# Reading a minibinder interface on a C39 peptidase domain protein

The starting design was a 67-residue minibinder that laid one helix and one strand against its target, a cysteine peptidase family C39 domain-containing protein from Bacteroidaceae.

Target sequence: MNNILISFLKALHVKHTSAYAEKLYEEHPHKYNLYGLSKMLEEYGITNAGVRINDKNIRSLEVPFIAHIGNDFVVVNQVTDKQVHYHWRDKDIKVSIEQFQNLWSGVVLIAEPDETSIEPEYKQHRKQYLLNVSVQG

Starting design: QSIKLKLTIKEFKEWAKENGVTKSVDLAIKNYLKIAKKEDEVILPDEFYFIFFDKNGQEVLIGPKEE

Here is the predicted structure of the unmutated complex.
């Protein structure tokens, strides 16, 4: 099961290893709030900002972004005129705009990676992973 | 407890320098301007807040103020 950090890194196309992202998330003292998620993205050199949209106009945002719905965070991958498509705990969910707005706090984390955004020491971690596991796994 | 501020774009950039969050604020401003222009409708002053954490971890909500 991918945590929210891994899911968002995949949506942003930022190079990462699962082992590093799992450890960073699971050991993070603030993993359950926006501050912690923002700090985790900073580790990858990903510029990010929190936003609260009081009128809950989700159509104004460019995907992907993290949204706070219920007591959890999800990755929103697509917003159409009629639907929001989001990823939650390894499930891809599609709901109407109105259904999403009923669950959504109005809070999102937007992000803008660049060509330098990457896991710290990614090549070393990737190389070591391949050496530690045989070609067969 | 959050602190709420209403800042012009210029004031927001100055606040960013004082708090060491220039990159995040530049992203926030870029997105605000893109959204305001794209909607054609006025984004009311109280509809859009940026959420930042100052050097002490204090949550700061920053909303737009007309120039």
């Amino acid at each position: 099961m991918n945590n929210i950090l891994i899911s968002f890194l995949k949506a942003l196309h930022v190079k990462h290893t699962s082992a590093y992202a799992e450890k960073l998330y699971e050991e993070h003292p603030h993993k359950y709030n926006l501050y912690g998620l923002s700090k985790m993205l900073e580790e990858y050199g990903i510029t990010n900002a929190g936003v609260r949209i009081n009128d809950k106009n989700i159509r104004s945002l460019e995907v992907p972004f993290i949204a706070h719905i219920g007591n959890d965070f999800v990755v929103v991958n697509q917003v159409t005129d009629k639907q929001v498509h989001y990823h939650w705990r390894d499930k891809d969910i599609k709901v109407s705009i109105e259904q999403f707005q009923n669950l959504w706090s109005g809070v999102v984390l937007i992000a803008e990676p660049d060509e330098t955004s990457i896991e710290p020491e990614y090549k070393q971690h990737r190389k070591q992973y391949l050496l530690n596991v045989s070609v067969q796994g | 407890q959050s602190i709420k501020l209403k800042l012009t774009i210029k004031e927001f950039k100055e606040w960013a320098k004082e708090n060491g969050v220039t990159k995040s604020v530049d992203l926030a401003i870029k997105n605000y301007l893109k959204i305001a222009k794209k909607e054609d409708e006025v984004i009311l002053p109280d509809e859009f807040y940026f959420i930042f954490f100052d050097k002490n971890g204090q949550e700061v909500l920053i909303g737009p103020k007309e120039e």

The binder's second strand and the loop before it made backbone hydrogen bonds with the target's G50, R52 and N54. Its second helix rested L27 against the target's T47, N48 and I110 to E112, while K30 and K34 formed salt bridges with the target's E112 and E62, respectively. However plausible, the structures and binding effects described here were all predicted, not measured.

## The second helix and the paired strand

The first design carried K23->Q and ranked lower than the start, which remained the running best. In the second helix, the lysine had grazed the target's T47, whereas glutamine brushed its S38, E42, N48 and G50. The binder's distant D46 lost a backbone hydrogen bond to the target's N54, suggesting a shifted pose.

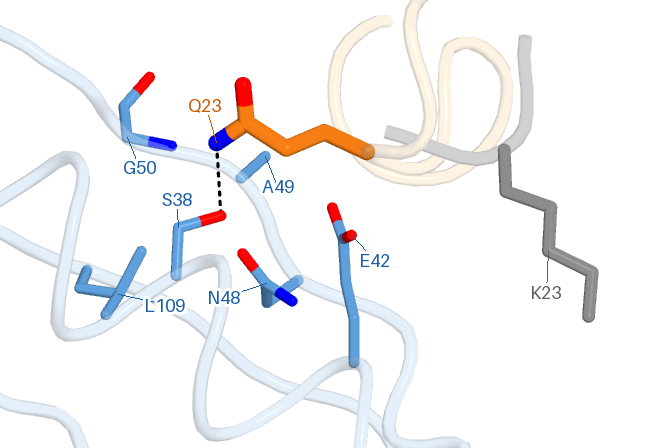
K23->Q near the target's S38, E42, N48 and G50, with the old binder laid onto the new pose, the old side chain gray, the new one orange and target residues blue. The close-ups each come from a single predicted structure, whose polar contacts are dashed; the discussion ignores those that don't recur across predictions.

I51->R, in the paired strand, ranked far lower. Isoleucine had nestled among the target's L34, G50, V51, R52 and V107, but with arginine the binder could not be placed reliably. A long, charged side chain probably suited this largely nonpolar patch poorly.

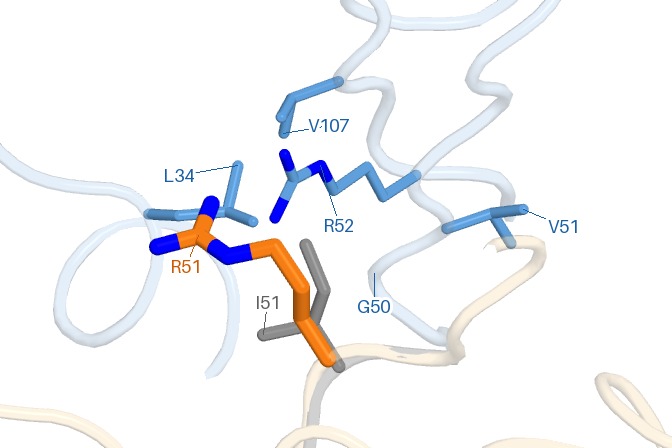
I51->R with the target's L34, G50, V51, R52 and V107.

With I51->Q, the modelled interaction got weaker. Glutamine kept the backbone hydrogen bond to the target's G50 but lost all of isoleucine's packing, so strand pairing alone was apparently not enough here.

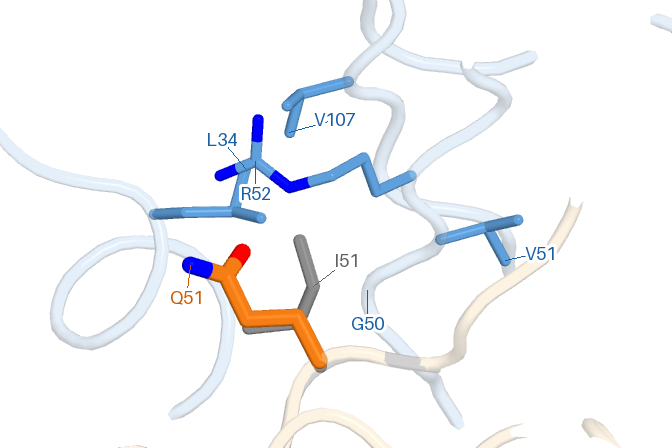
I51->Q with the target's L34, G50, V51, R52 and V107.

F53->R, further along the strand, ranked higher and became the running best. Both side chains lay against the target's Y35, and some packing was lost elsewhere, so the contacts did not explain the gain. One possibility was an attraction between arginine's positive charge and the aromatic ring.

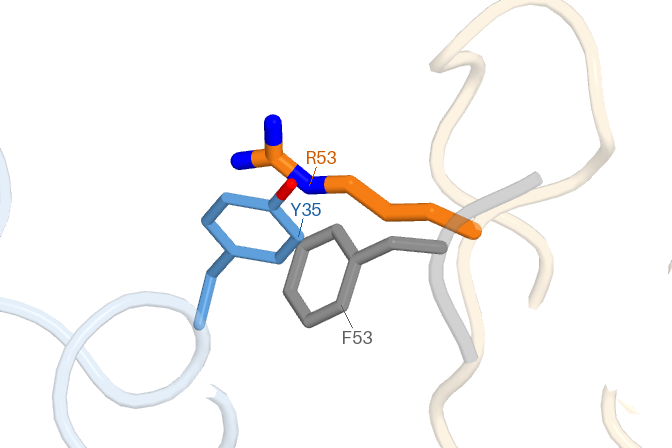
F53->R beside the target's Y35.

On that background, I51->Y weakened the modelled interaction. Tyrosine held on to the target's G50 but gave up its V51, R52 and V107. Taken with arginine and glutamine, this suggested a site shaped for a compact, branched hydrocarbon.

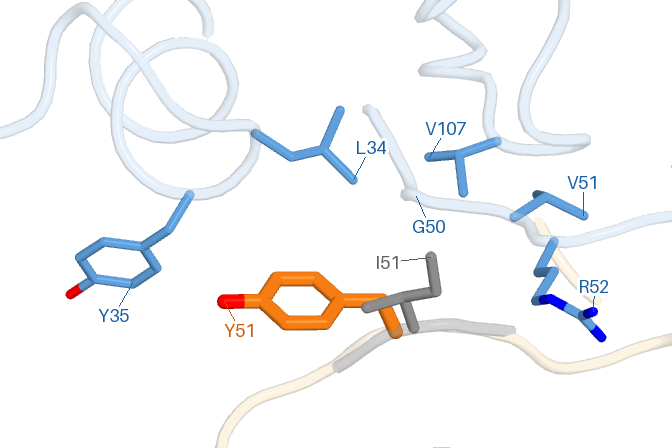
I51->Y among the target's L34, Y35, G50, V51, R52 and V107.

The design with F48->L ranked higher, and the mutation was carried forward. Phenylalanine on this strand had touched the target's V51 and I53, while leucine touched only V51 in this model. The smaller side chain may have fitted more comfortably, though the contacts alone gave no reason.

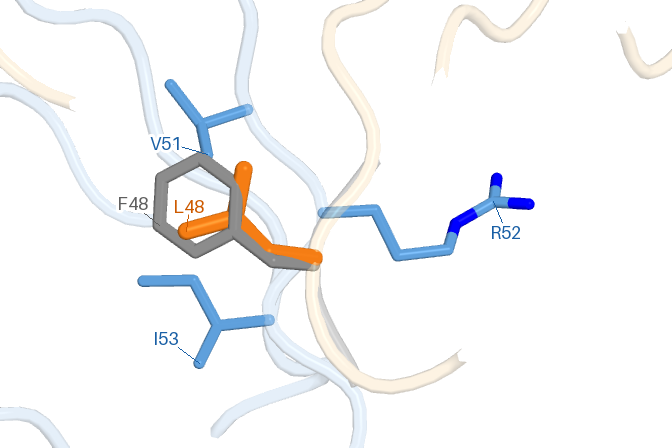
F48->L facing the target's V51, R52 and I53.

## Around the target's D55 and S60

E41->R strengthened the modelled interaction and joined the running best. The glutamate, in a binder loop, had no lasting partner, whereas arginine formed a salt bridge with the target's D55. The binder's K38 and E39 also engaged the target's S60, and E39 replaced E47 as the acid close to D55. A positive charge plausibly complemented this acidic loop.

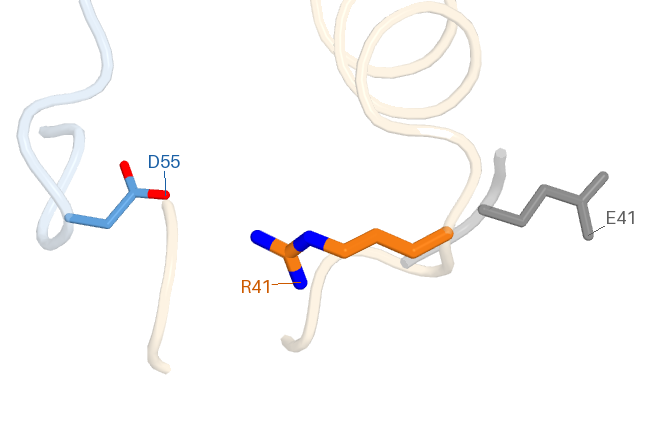
E41->R and the target's D55.

K38->S, in the second helix, ranked lower. Lysine had leaned on the target's S60, and the much shorter serine made no persistent contact. Losing either reach or positive charge could have mattered.

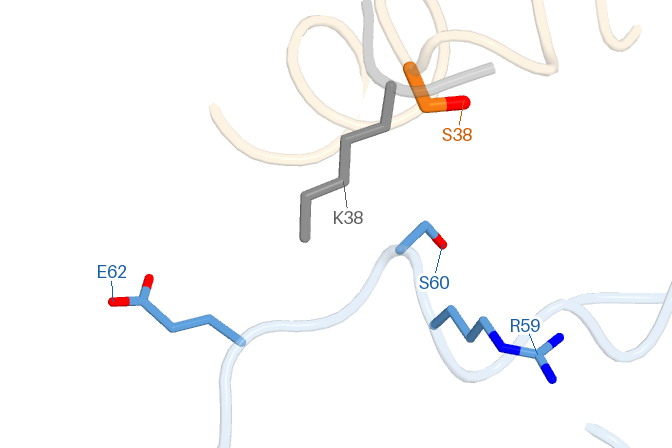
K38->S near the target's R59, S60 and E62.

Together, E47->D in the loop and F50->I in the strand made the modelled interaction far weaker. Aspartate kept the backbone bond to the target's N54 but pressed its charge against D55. Isoleucine only skimmed the target's V51, where phenylalanine had packed, and the binder's E39 and D46 lost hydrogen bonds. This design could not apportion the damage between the mutations.

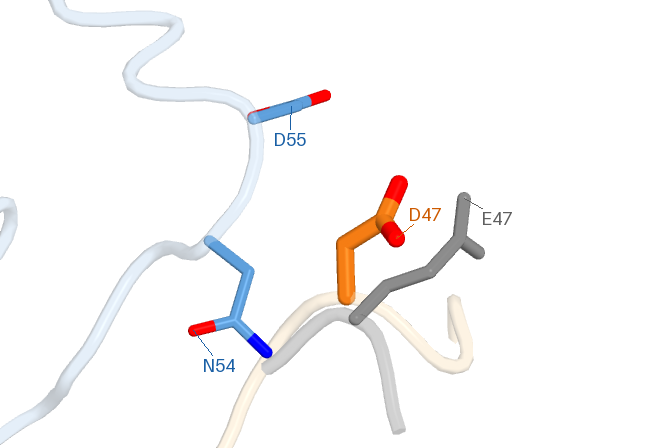
E47->D beside the target's N54 and D55.

## The helix face and the adjoining loop

S24->Y ranked lower than the running best. Serine in the second helix had hydrogen-bonded to the backbone of the target's N48, and tyrosine traded that bond for packing against the target's E42, T47 and N48. The small, well-placed hydroxyl seemed worth more than the added bulk.

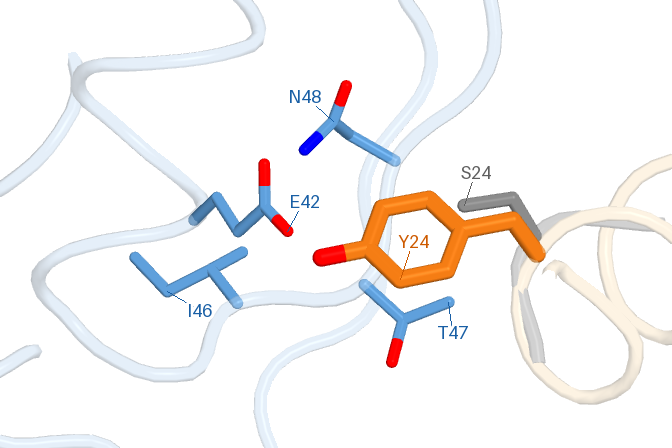
S24->Y with the target's E42, I46, T47 and N48.

Combining E39->S with E47->H gave a weaker modelled interaction. Histidine kept the backbone bond to the target's N54 and added a hydrogen bond and packing with D55. Serine removed a like charge near D55, but also the helix's hydrogen bonds to the target's N57 and S60. Those losses may have outweighed the gains, although neither mutation was tested alone.

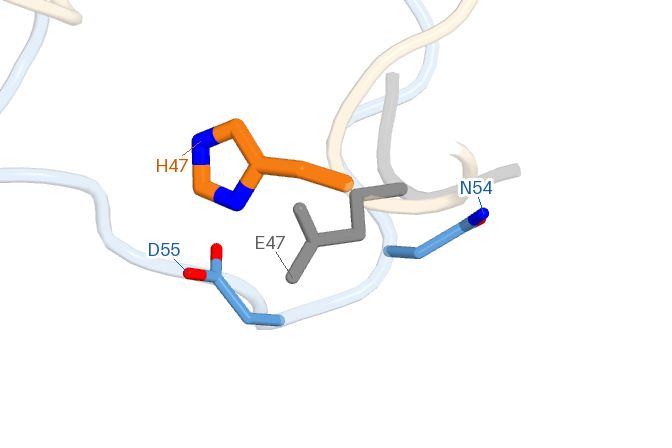
E47->H beside the target's N54 and D55.

N31->L left the ranking about the same and was not kept. Asparagine in the helix had touched the target's I110, and leucine reached its V51 and L61 as well. Meanwhile, the binder's K38 and E39 let go of the target's S60, and R41 lost its salt bridge, perhaps cancelling the new packing.

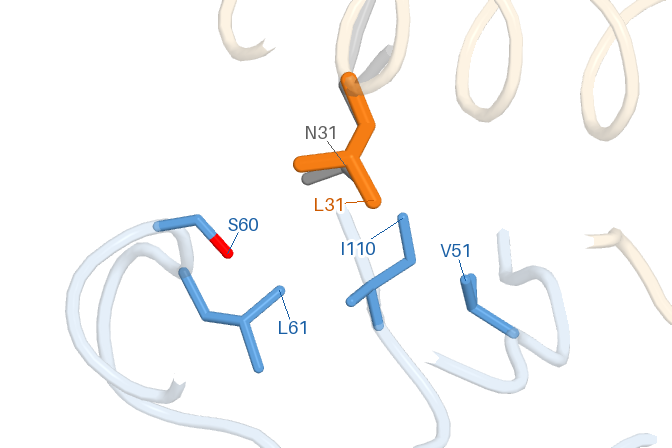
N31->L among the target's V51, S60, L61 and I110.

## Along the target's strand

L48->V ranked lower. In the running best, leucine by then reached both V51 and I53 of the target, whereas valine made only glancing contact with V51 and R52. With phenylalanine also ranking below leucine, this position appeared to prefer an intermediate size.

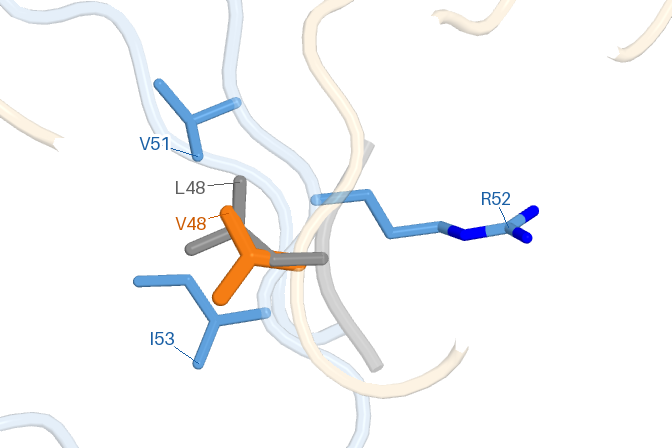
L48->V facing the target's V51, R52 and I53.

The modelled interaction got far weaker with F50->L. Both residues packed against the target's V51, and although the binder's E39 lost its bond to the target's S60, the binder's I51 gained packing. These contacts did not account for so large a drop. Both designs that replaced F50 fell sharply, however, suggesting a need for the ring's size or shape.

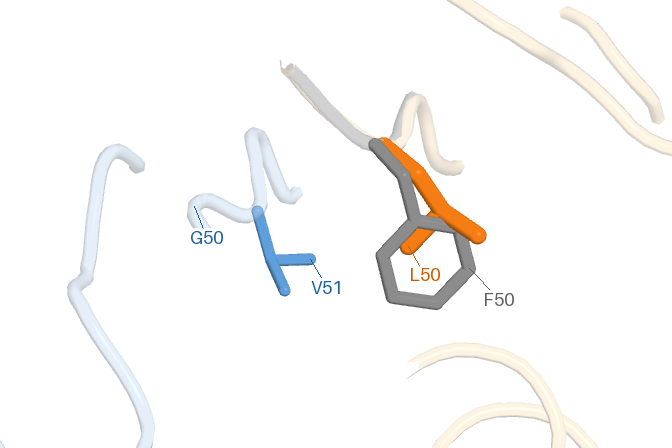
F50->L with the target's G50 and V51.

A design pairing A16->G with Y49->Q ranked higher and became the running best. Position 16, in the first helix, had no stable target contact before or after. Glutamine kept the backbone pairing with the target's R52 and added another hydrogen bond to it, while the binder's I51 regained contact with the target's V107. The new bond was a plausible contributor, but neither mutation was isolated.

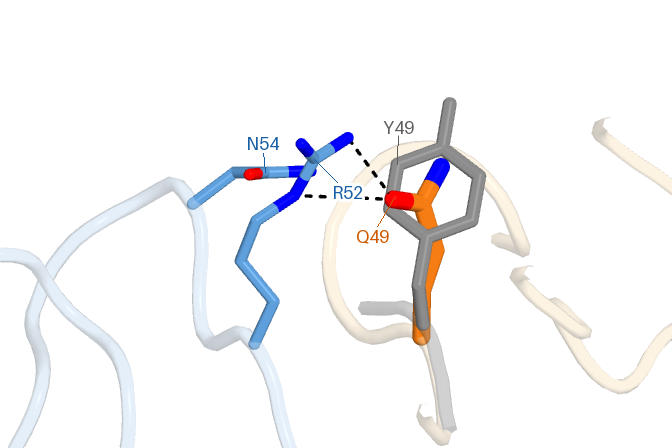
Y49->Q near the target's R52 and N54.

S24->K together with R53->F ranked lower. Lysine kept the bond to the backbone of the target's N48, and added hydrogen bonds to its S38 and N48 and a salt bridge with E42. Phenylalanine still lay against the target's Y35, but the binder's L48 lost the target's I53, and Q49 lost its extra bond. Undoing the earlier gain at position 53 may have contributed, and lysine's own effect remained unknown.

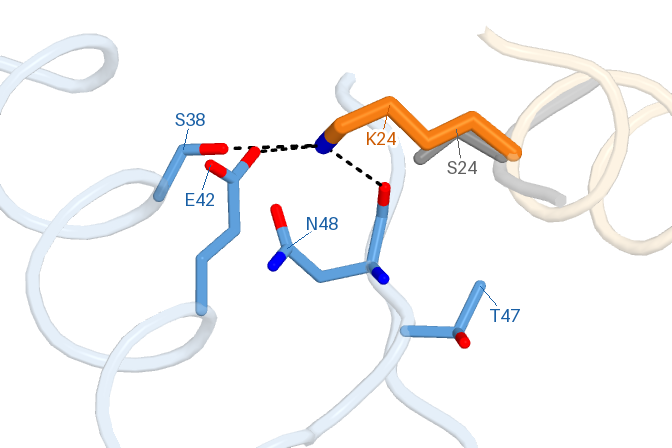
S24->K with the target's S38, E42, T47 and N48.

## The whole interface

The best design overall carried A16->G, E41->R, F48->L, Y49->Q and F53->R. It ranked far higher than the start, and its interface was predicted with confidence.

Final design: QSIKLKLTIKEFKEWGKENGVTKSVDLAIKNYLKIAKKEDRVILPDELQFIFRDKNGQEVLIGPKEE

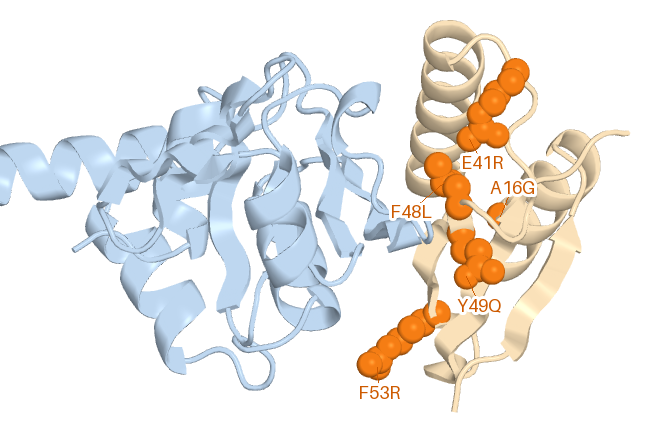
The final complex, with the target pale blue, the binder pale orange and side chains that differ from the start as orange spheres.

The predictions favored a binder strand paired with the target's G50 to R52 and carrying closely fitted nonpolar side chains: leucine at 48, phenylalanine at 50 and isoleucine at 51. On the binder's helix, L27, K30 and K34 supplied packing and salt bridges, though they were never varied.

Around that core, the predictions favored polar binder residues: arginine at 41 facing the target's D55, arginine at 53 against its Y35, lysine at 38 reaching its S60, and serine over tyrosine at 24. Support for the binder's Q49 and E39 came only from paired mutations.

The models argued against charged, polar or bulky replacements for the binder's I51, against removing the ring at 50, and against shrinking 48 to valine or 38 to serine. New contacts that came at the cost of existing hydrogen bonds or salt bridges brought no predicted gain.